Scientist: The target is a DNA-binding stress protein from Parvularcula: MATTETIAQKLLQVLGNTYVLYGKTHSYHWNVTGARFHALHNLFEEHYRAMWESLDDIAERIRTLGVTAPLSTREMAEASSIKENDNAVPSADTMLQNLVSDHTTWLEDAEGALDEASDVGDTGTEDLLSTLIAAHEKMRWMLKSSIDD

The starting minibinder is: SDDDDGGGTPEEREERKKRKKFRRNFKLFLKILQNFLEDIENDPNPTEQQYDDFRDFARENFEYYFDEEEREFLRRAF

Structure prediction before any mutation:
């Protein structure tokens, strides 16, 4: 049976995913090179800023449900199903492919959280997740559209 | 029980879960499309490419959020 605690646990995963994906996108913003530098540098900035802003929305929803938000980056990384970047800088197309894959994971987990919120009638969590899912779908589309043939 | 009309058989419960997920996915699909369209609607001079991009985006999400049976149902409804 879905409960407030179950919803909060799903949101903790979404928060962790968002934090890790934010960090990966911010890191690629620092490290991207090549002919598409200006376009990708700006695209990654738009995306990491949007994800950074959403962290508060997710964490404060967790708090509204009566659960403590993570106190450390370690806790956020442990809650995430998205893996951190490797210590080697990949090509721009590999950066884009990695981010598309990661947004897909983010979306799958967020859809699972949305199912749980819907099952218990948690309208506030449903509204939040639907808004974030739409944003991440668009971010993934933009990343995918940036990959060279 | 033969007269069980609310709790249902395992098959009836599974069908209700599918219908609930279909309705949730339909609402989400419309929100995703609306969010994309807002950029085009806010552009004073929208291009044909923007509309082509929207149609491709819409098709991709239609295929992602609905299985073949659900897509066939939606095609008949619209």
């Amino acid at each position: 049976m879905a409960t407030t605690e179950t919803i909060a646990q799903k949101l903790l995963q979404v928060l962790g995913n968002t934090y890790v994906l934010y960090g990966k996108t911010h890191s690629y913003h620092w490290n991207v090179t090549g002919a598409r530098f200006h376009a990708l540098h700006n695209l990654f900035e738009e995306h990491y800023r949007a994800m950074w802003e959403s962290l508060d929305d997710i964490a404060e929803r967790i708090r509204t449900l009566g659960v403590t938000a993570p106190l450390s980056t370690r806790e956020m990384a442990e809650a995430s199903s998205i893996k951190e970047n490797d210590n080697a800088v990949p090509s721009a197309d590999t950066m884009l492919q990695n981010l598309v894959s990661d947004h897909t994971t983010w979306l799958e987990d967020a859809e699972g959280a949305l199912d749980e919120a819907s099952d218990v009638g948690d309208t506030g969590t449903e509204d939040l997740l639907s808004t974030l899912i739409a944003a991440h779908e668009k971010m993934r589309w933009m990343l995918k559209s940036s990959i060279d043939d | 029980s033969d007269d069980d009309d609310g709790g249902g058989t395992p098959e009836e419960r599974e069908e209700r879960k599918k219908r609930k997920k279909f309705r949730r996915n339909f609402k989400l699909f419309l929100k995703i499309l609306q969010n994309f369209l807002e950029d085009i609607e806010n552009d004073p001079n929208p291009t044909e490419q923007q509309y082509d991009d929207f149609r491709d985006f819409a098709r991709e999400n239609f295929e992602y959020y609905f299985d073949e049976e659900e897509r066939e149902f939606l095609r008949r409804a619209f």

Colleague: All the structures and binding effects we discuss are computed, not measured.

Scientist: What does N45D do in the binder?

Colleague: Predicted binding is about the same. Neither Asn45 nor Asp45 makes steady contact with the target from this loop, and the starting design remains our template.

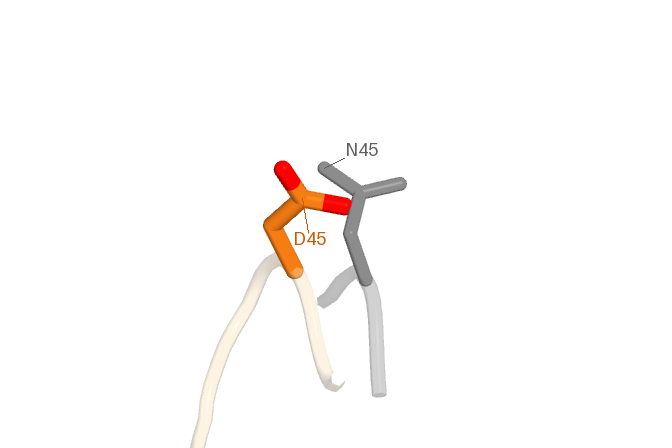
N45D, with the old side chain gray and the new one orange; target residues, blue in close-ups, are too distant to be drawn here. Dashes in these pictures mark polar contacts in a single prediction; only those that persist from model to model count as bonds in the text.

Scientist: And E14A, in the first helix?

Colleague: That variant is superior by the score and becomes the template. Neither Glu14 nor Ala14 touches the target consistently, and the binder's Tyr65 stops packing against the target's Glu111, so the contacts don't explain the gain.

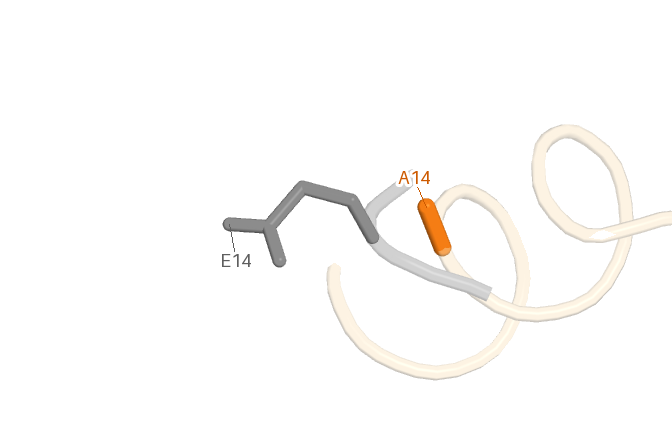
E14A, with no target residue near enough to show.

Scientist: What about L28I together with E60S?

Colleague: Predicted binding is far weaker, and the binder has no reliable placement. In the template, Leu28 rests against the target's Ser130 and Ile133, while Glu60 forms a salt bridge with its Lys144. Isoleucine branches closer to the backbone and serine has no charge, so either mutation could be responsible.

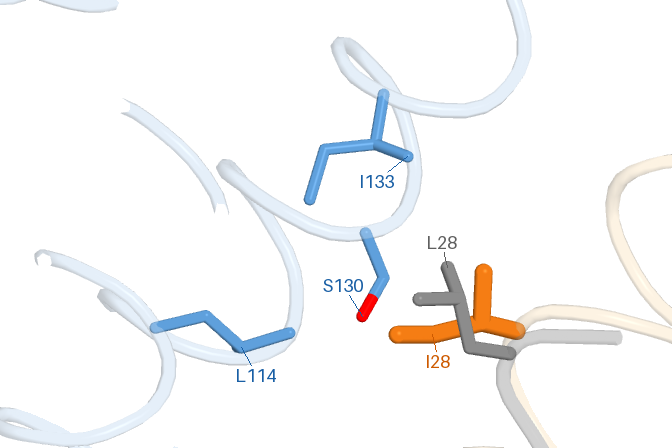
L28I beside the target's Leu114, Ser130 and Ile133.

Scientist: How does I32T fare?

Colleague: It is inferior by the score. Like Ile32, Thr32 lies against the target's Ala134 and Glu137, but a smaller, more polar side chain probably fills that spot less well. Elsewhere, the binder's Lys21 loses its salt bridge to Asp115, and its Tyr65 loses a hydrogen bond to Glu111.

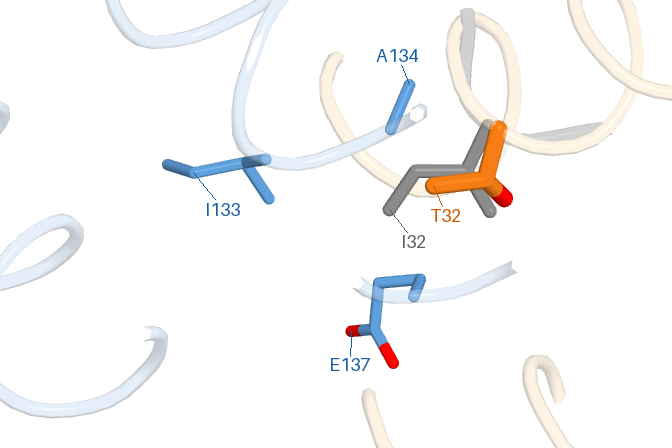
I32T with the target's Ile133, Ala134 and Glu137.

Scientist: Suppose we combine E38S and N61Q.

Colleague: Predicted binding is stronger, and both mutations enter the template. In the second helix, Asn61 only grazes the target's Glu137, whereas Gln61, one carbon longer, hydrogen-bonds to it. Neither Glu38 nor Ser38 has a lasting contact. The new bond is a plausible cause, but neither mutation appears alone to confirm it.

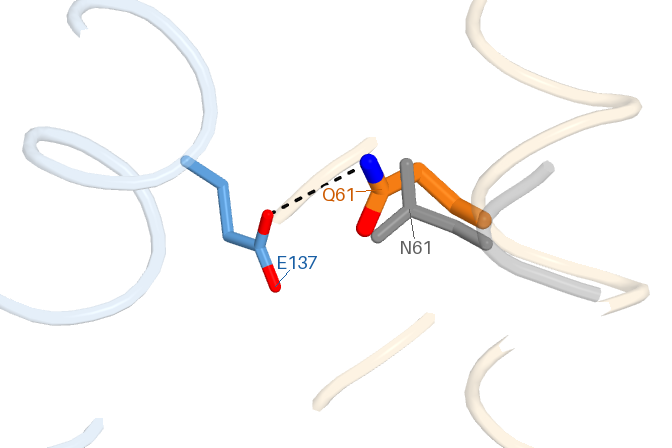
N61Q and the target's Glu137.

Scientist: What happens with K21F?

Colleague: The variant is far inferior by the score. Lys21, in the first helix, forms a salt bridge with the target's Asp115, which Phe21 hardly reaches. An uncharged ring is likely a poor substitute beside that carboxylate.

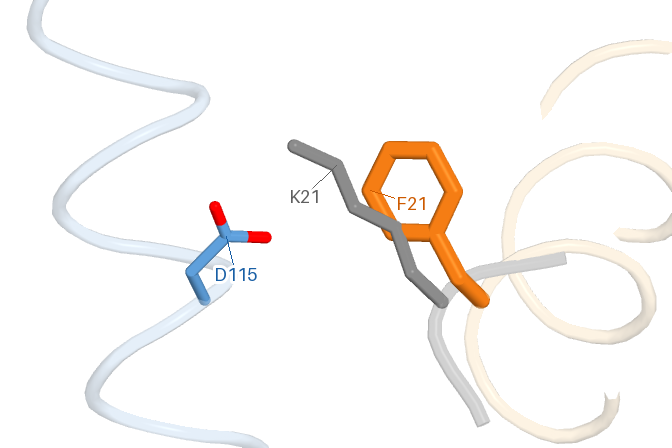
K21F next to the target's Asp115.

Scientist: And K21L with L28P?

Colleague: Much weaker predicted binding, with no dependable docking arrangement. Leucine cannot keep Lys21's salt bridge to the target's Asp115, and proline may distort the helix where Leu28 meets the target's Ser130 and Ile133. Their effects can't be separated.

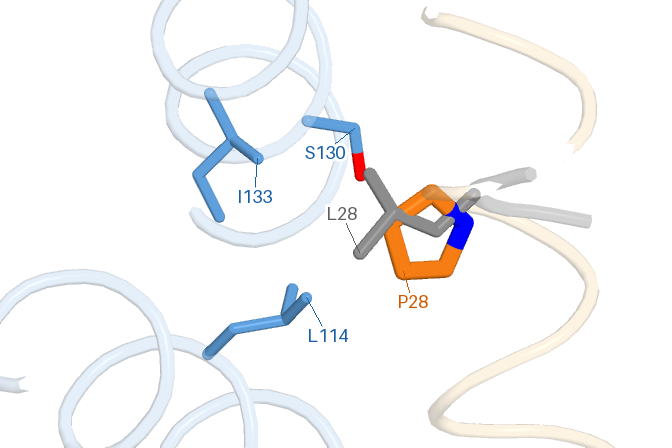
L28P, with the variant laid onto the earlier design's pose, near the target's Leu114, Ser130 and Ile133.

Scientist: How about the neighboring mutations N35M and F36D?

Colleague: By the score, that pair is inferior. Met35 keeps Asn35's contact with the target's Ala134 and adds Thr131. Phe36 lies against the target's Lys138 and Trp141, while Asp36 bridges to Lys138 but leaves the tryptophan.

The binder's Asp39 also loses its own bridge to Lys138, and Gln61 its hydrogen bond to Glu137, although Glu60 gains contacts with the target's Trp141 and Lys144. Swapping one bridge for another while giving up aromatic packing may be a poor trade, but Met35 could contribute too.

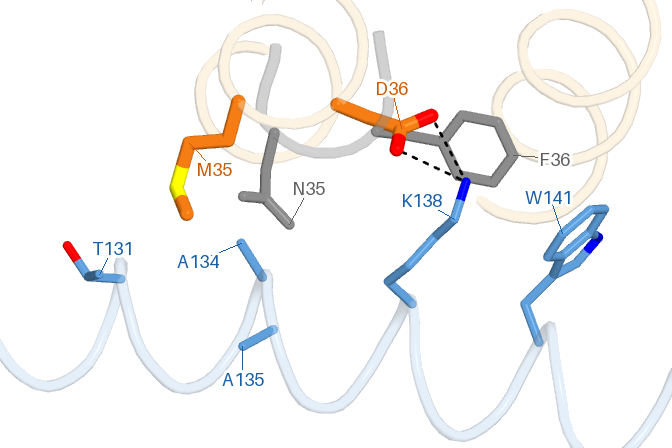
N35M and F36D among the target's Thr131, Ala134, Lys138 and Trp141.

Scientist: What does reversing a charge with K21E do?

Colleague: It weakens predicted binding. Lys21's bridge to the target's Asp115 is gone, and Glu21 finds no steady partner. Together with K21F, this suggests that a positive charge matters here, though the contacts don't explain why phenylalanine costs more.

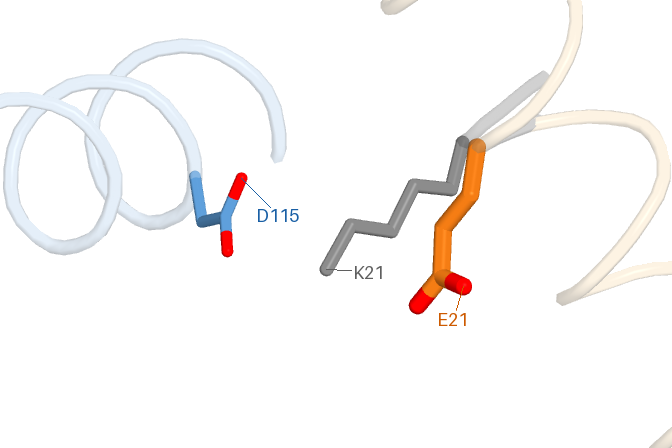
K21E and the target's Asp115.

Scientist: What comes of R24Q plus L28G?

Colleague: That variant is inferior by a wide margin in the score, and its position on the target is uncertain. Arg24 normally lies against the target's Leu114 and bridges to Asp115. Glutamine removes that charge, while glycine removes the side chain that meets the target's Ser130 and Ile133 and may loosen the helix. Either or both could matter.

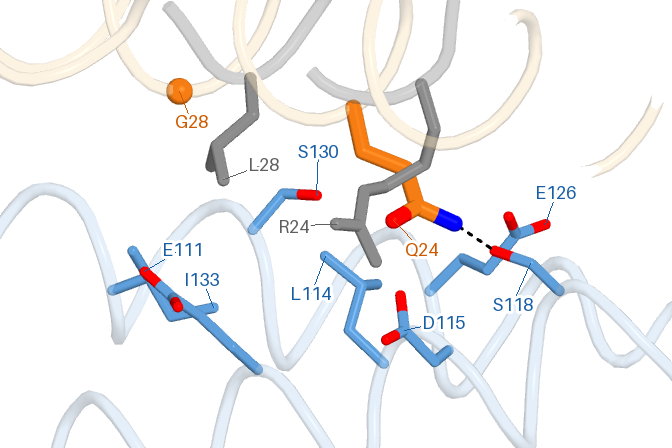
R24Q and L28G with target residues including Leu114, Asp115, Ser130 and Ile133.

Scientist: And D53R with F57L, in the second helix?

Colleague: Predicted binding is much weaker. Asp53 and Phe57 both rest on the target's Trp141, and Phe57 also meets Glu137. Arg53 makes no steady contact, and Leu57 keeps only the tryptophan. The binder's Lys21 also loses its bridge to Asp115, and its Asn35 leaves Ala134. Poorer packing around Trp141 may unsettle the wider interface, though I can't assign that to one mutation.

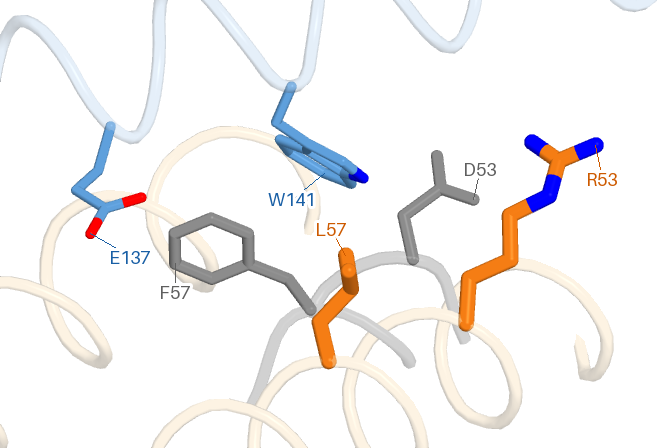
D53R and F57L near the target's Glu137 and Trp141.

Scientist: What about R24V alone?

Colleague: The score makes it inferior. Val24 preserves Arg24's packing against the target's Leu114 but cannot form its salt bridge to Asp115. Hydrophobic contact alone seems insufficient here.

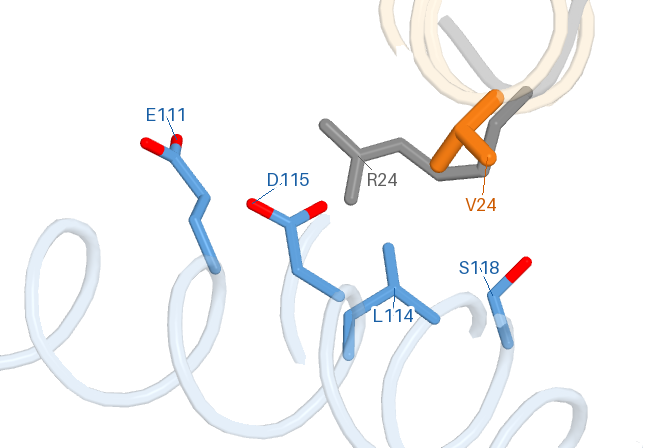
R24V with the target's Glu111, Leu114, Asp115 and Ser118.

Scientist: How does I32P turn out?

Colleague: Predicted binding becomes far weaker, and no convincing complex emerges. Ile32 meets the target's Ala134 and Glu137 from within the first helix. Proline lacks the backbone NH that a helix uses for hydrogen bonding, so it probably disturbs the helix as well as that packing.

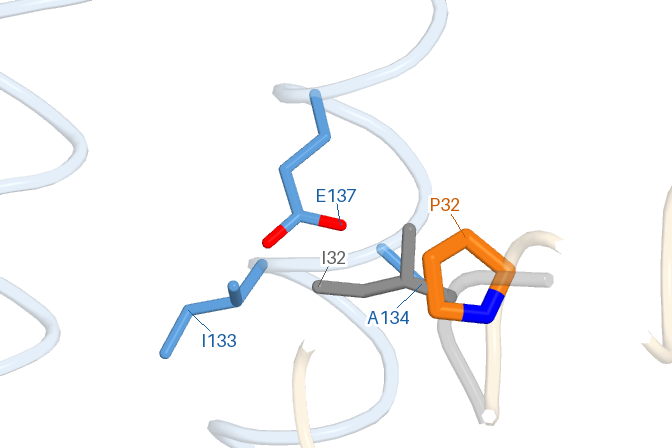
I32P beside the target's Ile133, Ala134 and Glu137.

Scientist: And Y64K?

Colleague: It is superior by the score, so Lys64 joins the template. In the second helix, Tyr64 only brushes the target's Glu111 and Glu137. Lys64 forms salt bridges with both and packs against Glu137. The target's Arg140 puts a like charge nearby, but the two attractions apparently outweigh it.

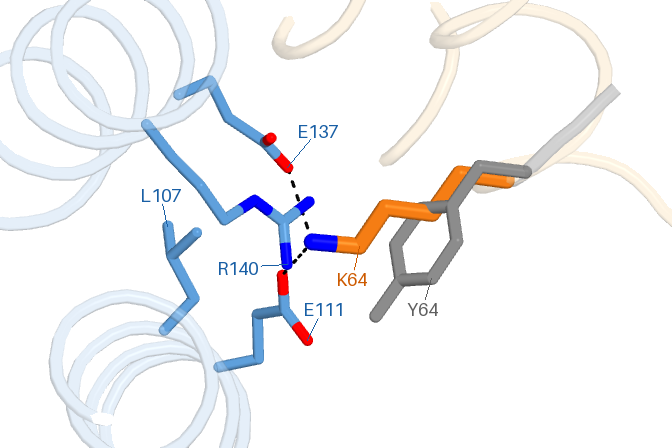
Y64K among the target's Leu107, Glu111, Glu137 and Arg140.

Scientist: What does F36L give?

Colleague: Weaker predicted binding. Leu36 keeps Phe36's contact with the target's Trp141 and adds Lys138, but the binder's Asp53 leaves Trp141 and its Asn35 leaves Ala134. The binder's Lys31 shifts from Ser130 to Ala134, its Lys17 bridges to Asp119, and its Arg24 hydrogen-bonds to Ser118. Those new contacts evidently don't compensate, and a flat ring may simply suit the tryptophan better.

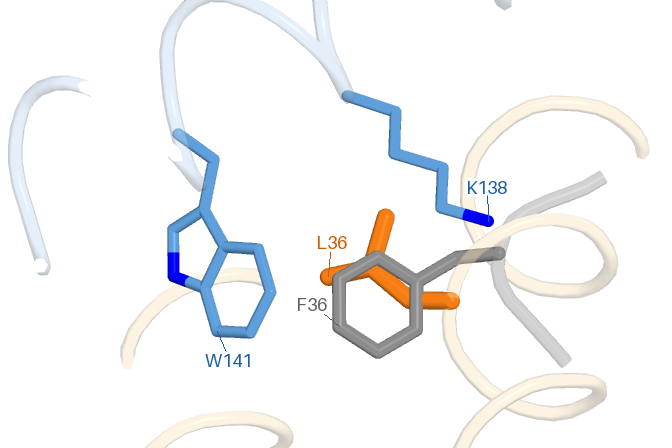
F36L with the target's Lys138 and Trp141.

Scientist: And I32A?

Colleague: This one is inferior by the score. Ile32 packs against the target's Ala134 and Glu137, while Ala32 scarcely reaches Ala134. The binder's Arg24 loses its packing on Leu114, and its Tyr65 lets go of Glu111. That happens despite new contacts from the binder's Lys20, Arg24 and Lys31 to the target's Asp119, Glu111 and Thr131, respectively. As with threonine, the likely problem is too little hydrophobic bulk.

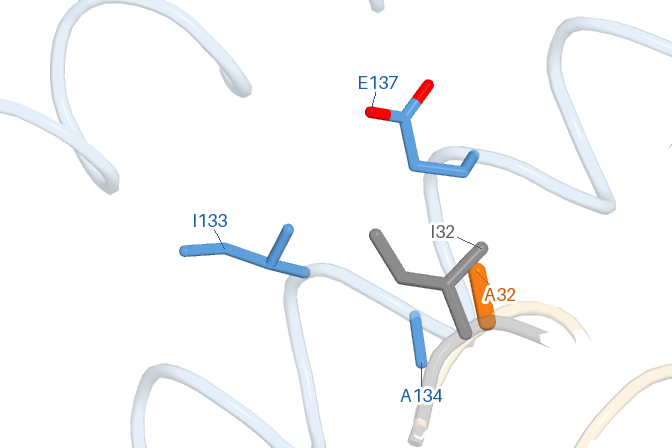
I32A near the target's Ile133, Ala134 and Glu137.

Scientist: Which design is best overall?

Colleague: The template carrying E14A, E38S, N61Q and Y64K. Its modelled interface is confident, and its predicted binding is far stronger than the starting design's. Its sequence is: SDDDDGGGTPEERAERKKRKKFRRNFKLFLKILQNFLSDIENDPNPTEQQYDDFRDFAREQFEKYFDEEEREFLRRAF

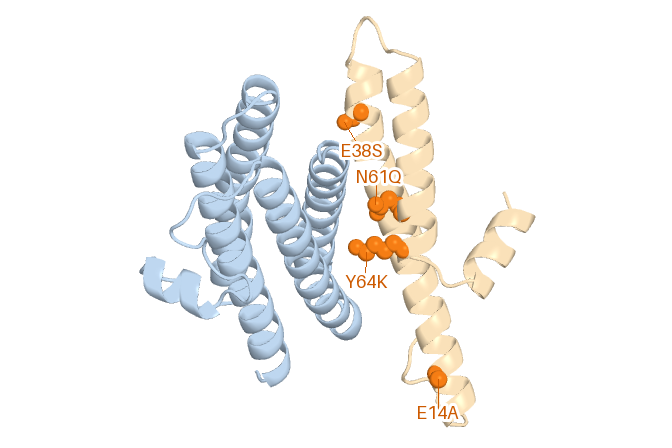
The final complex, with the target pale blue, the binder pale orange and side chains that differ from the start as orange spheres.

Scientist: So what does this target want from a binder?

Colleague: The predictions favor positive or hydrogen-bonding side chains facing its acidic residues. The binder's Lys21 and Arg24 pair with Asp115, its Lys64 and Tyr65 engage Glu111 and Glu137, and its Gln61 hydrogen-bonds to Glu137. Conversely, the binder's Asp39 meets the target's Lys138.

They also favor bulky hydrophobic side chains along the target's helical face: Leu28 against Ser130 and Ile133, Ile32 against Ala134 and Glu137, and Phe36 and Phe57 against Trp141. The evidence is firmer for Ile32 and Phe36, since Leu28 and Phe57 change only in paired mutations.

The predictions argue against removing the positive charge at binder position 21 or 24, shrinking position 32, replacing the ring at 36, or putting proline in the binding stretch of the first helix.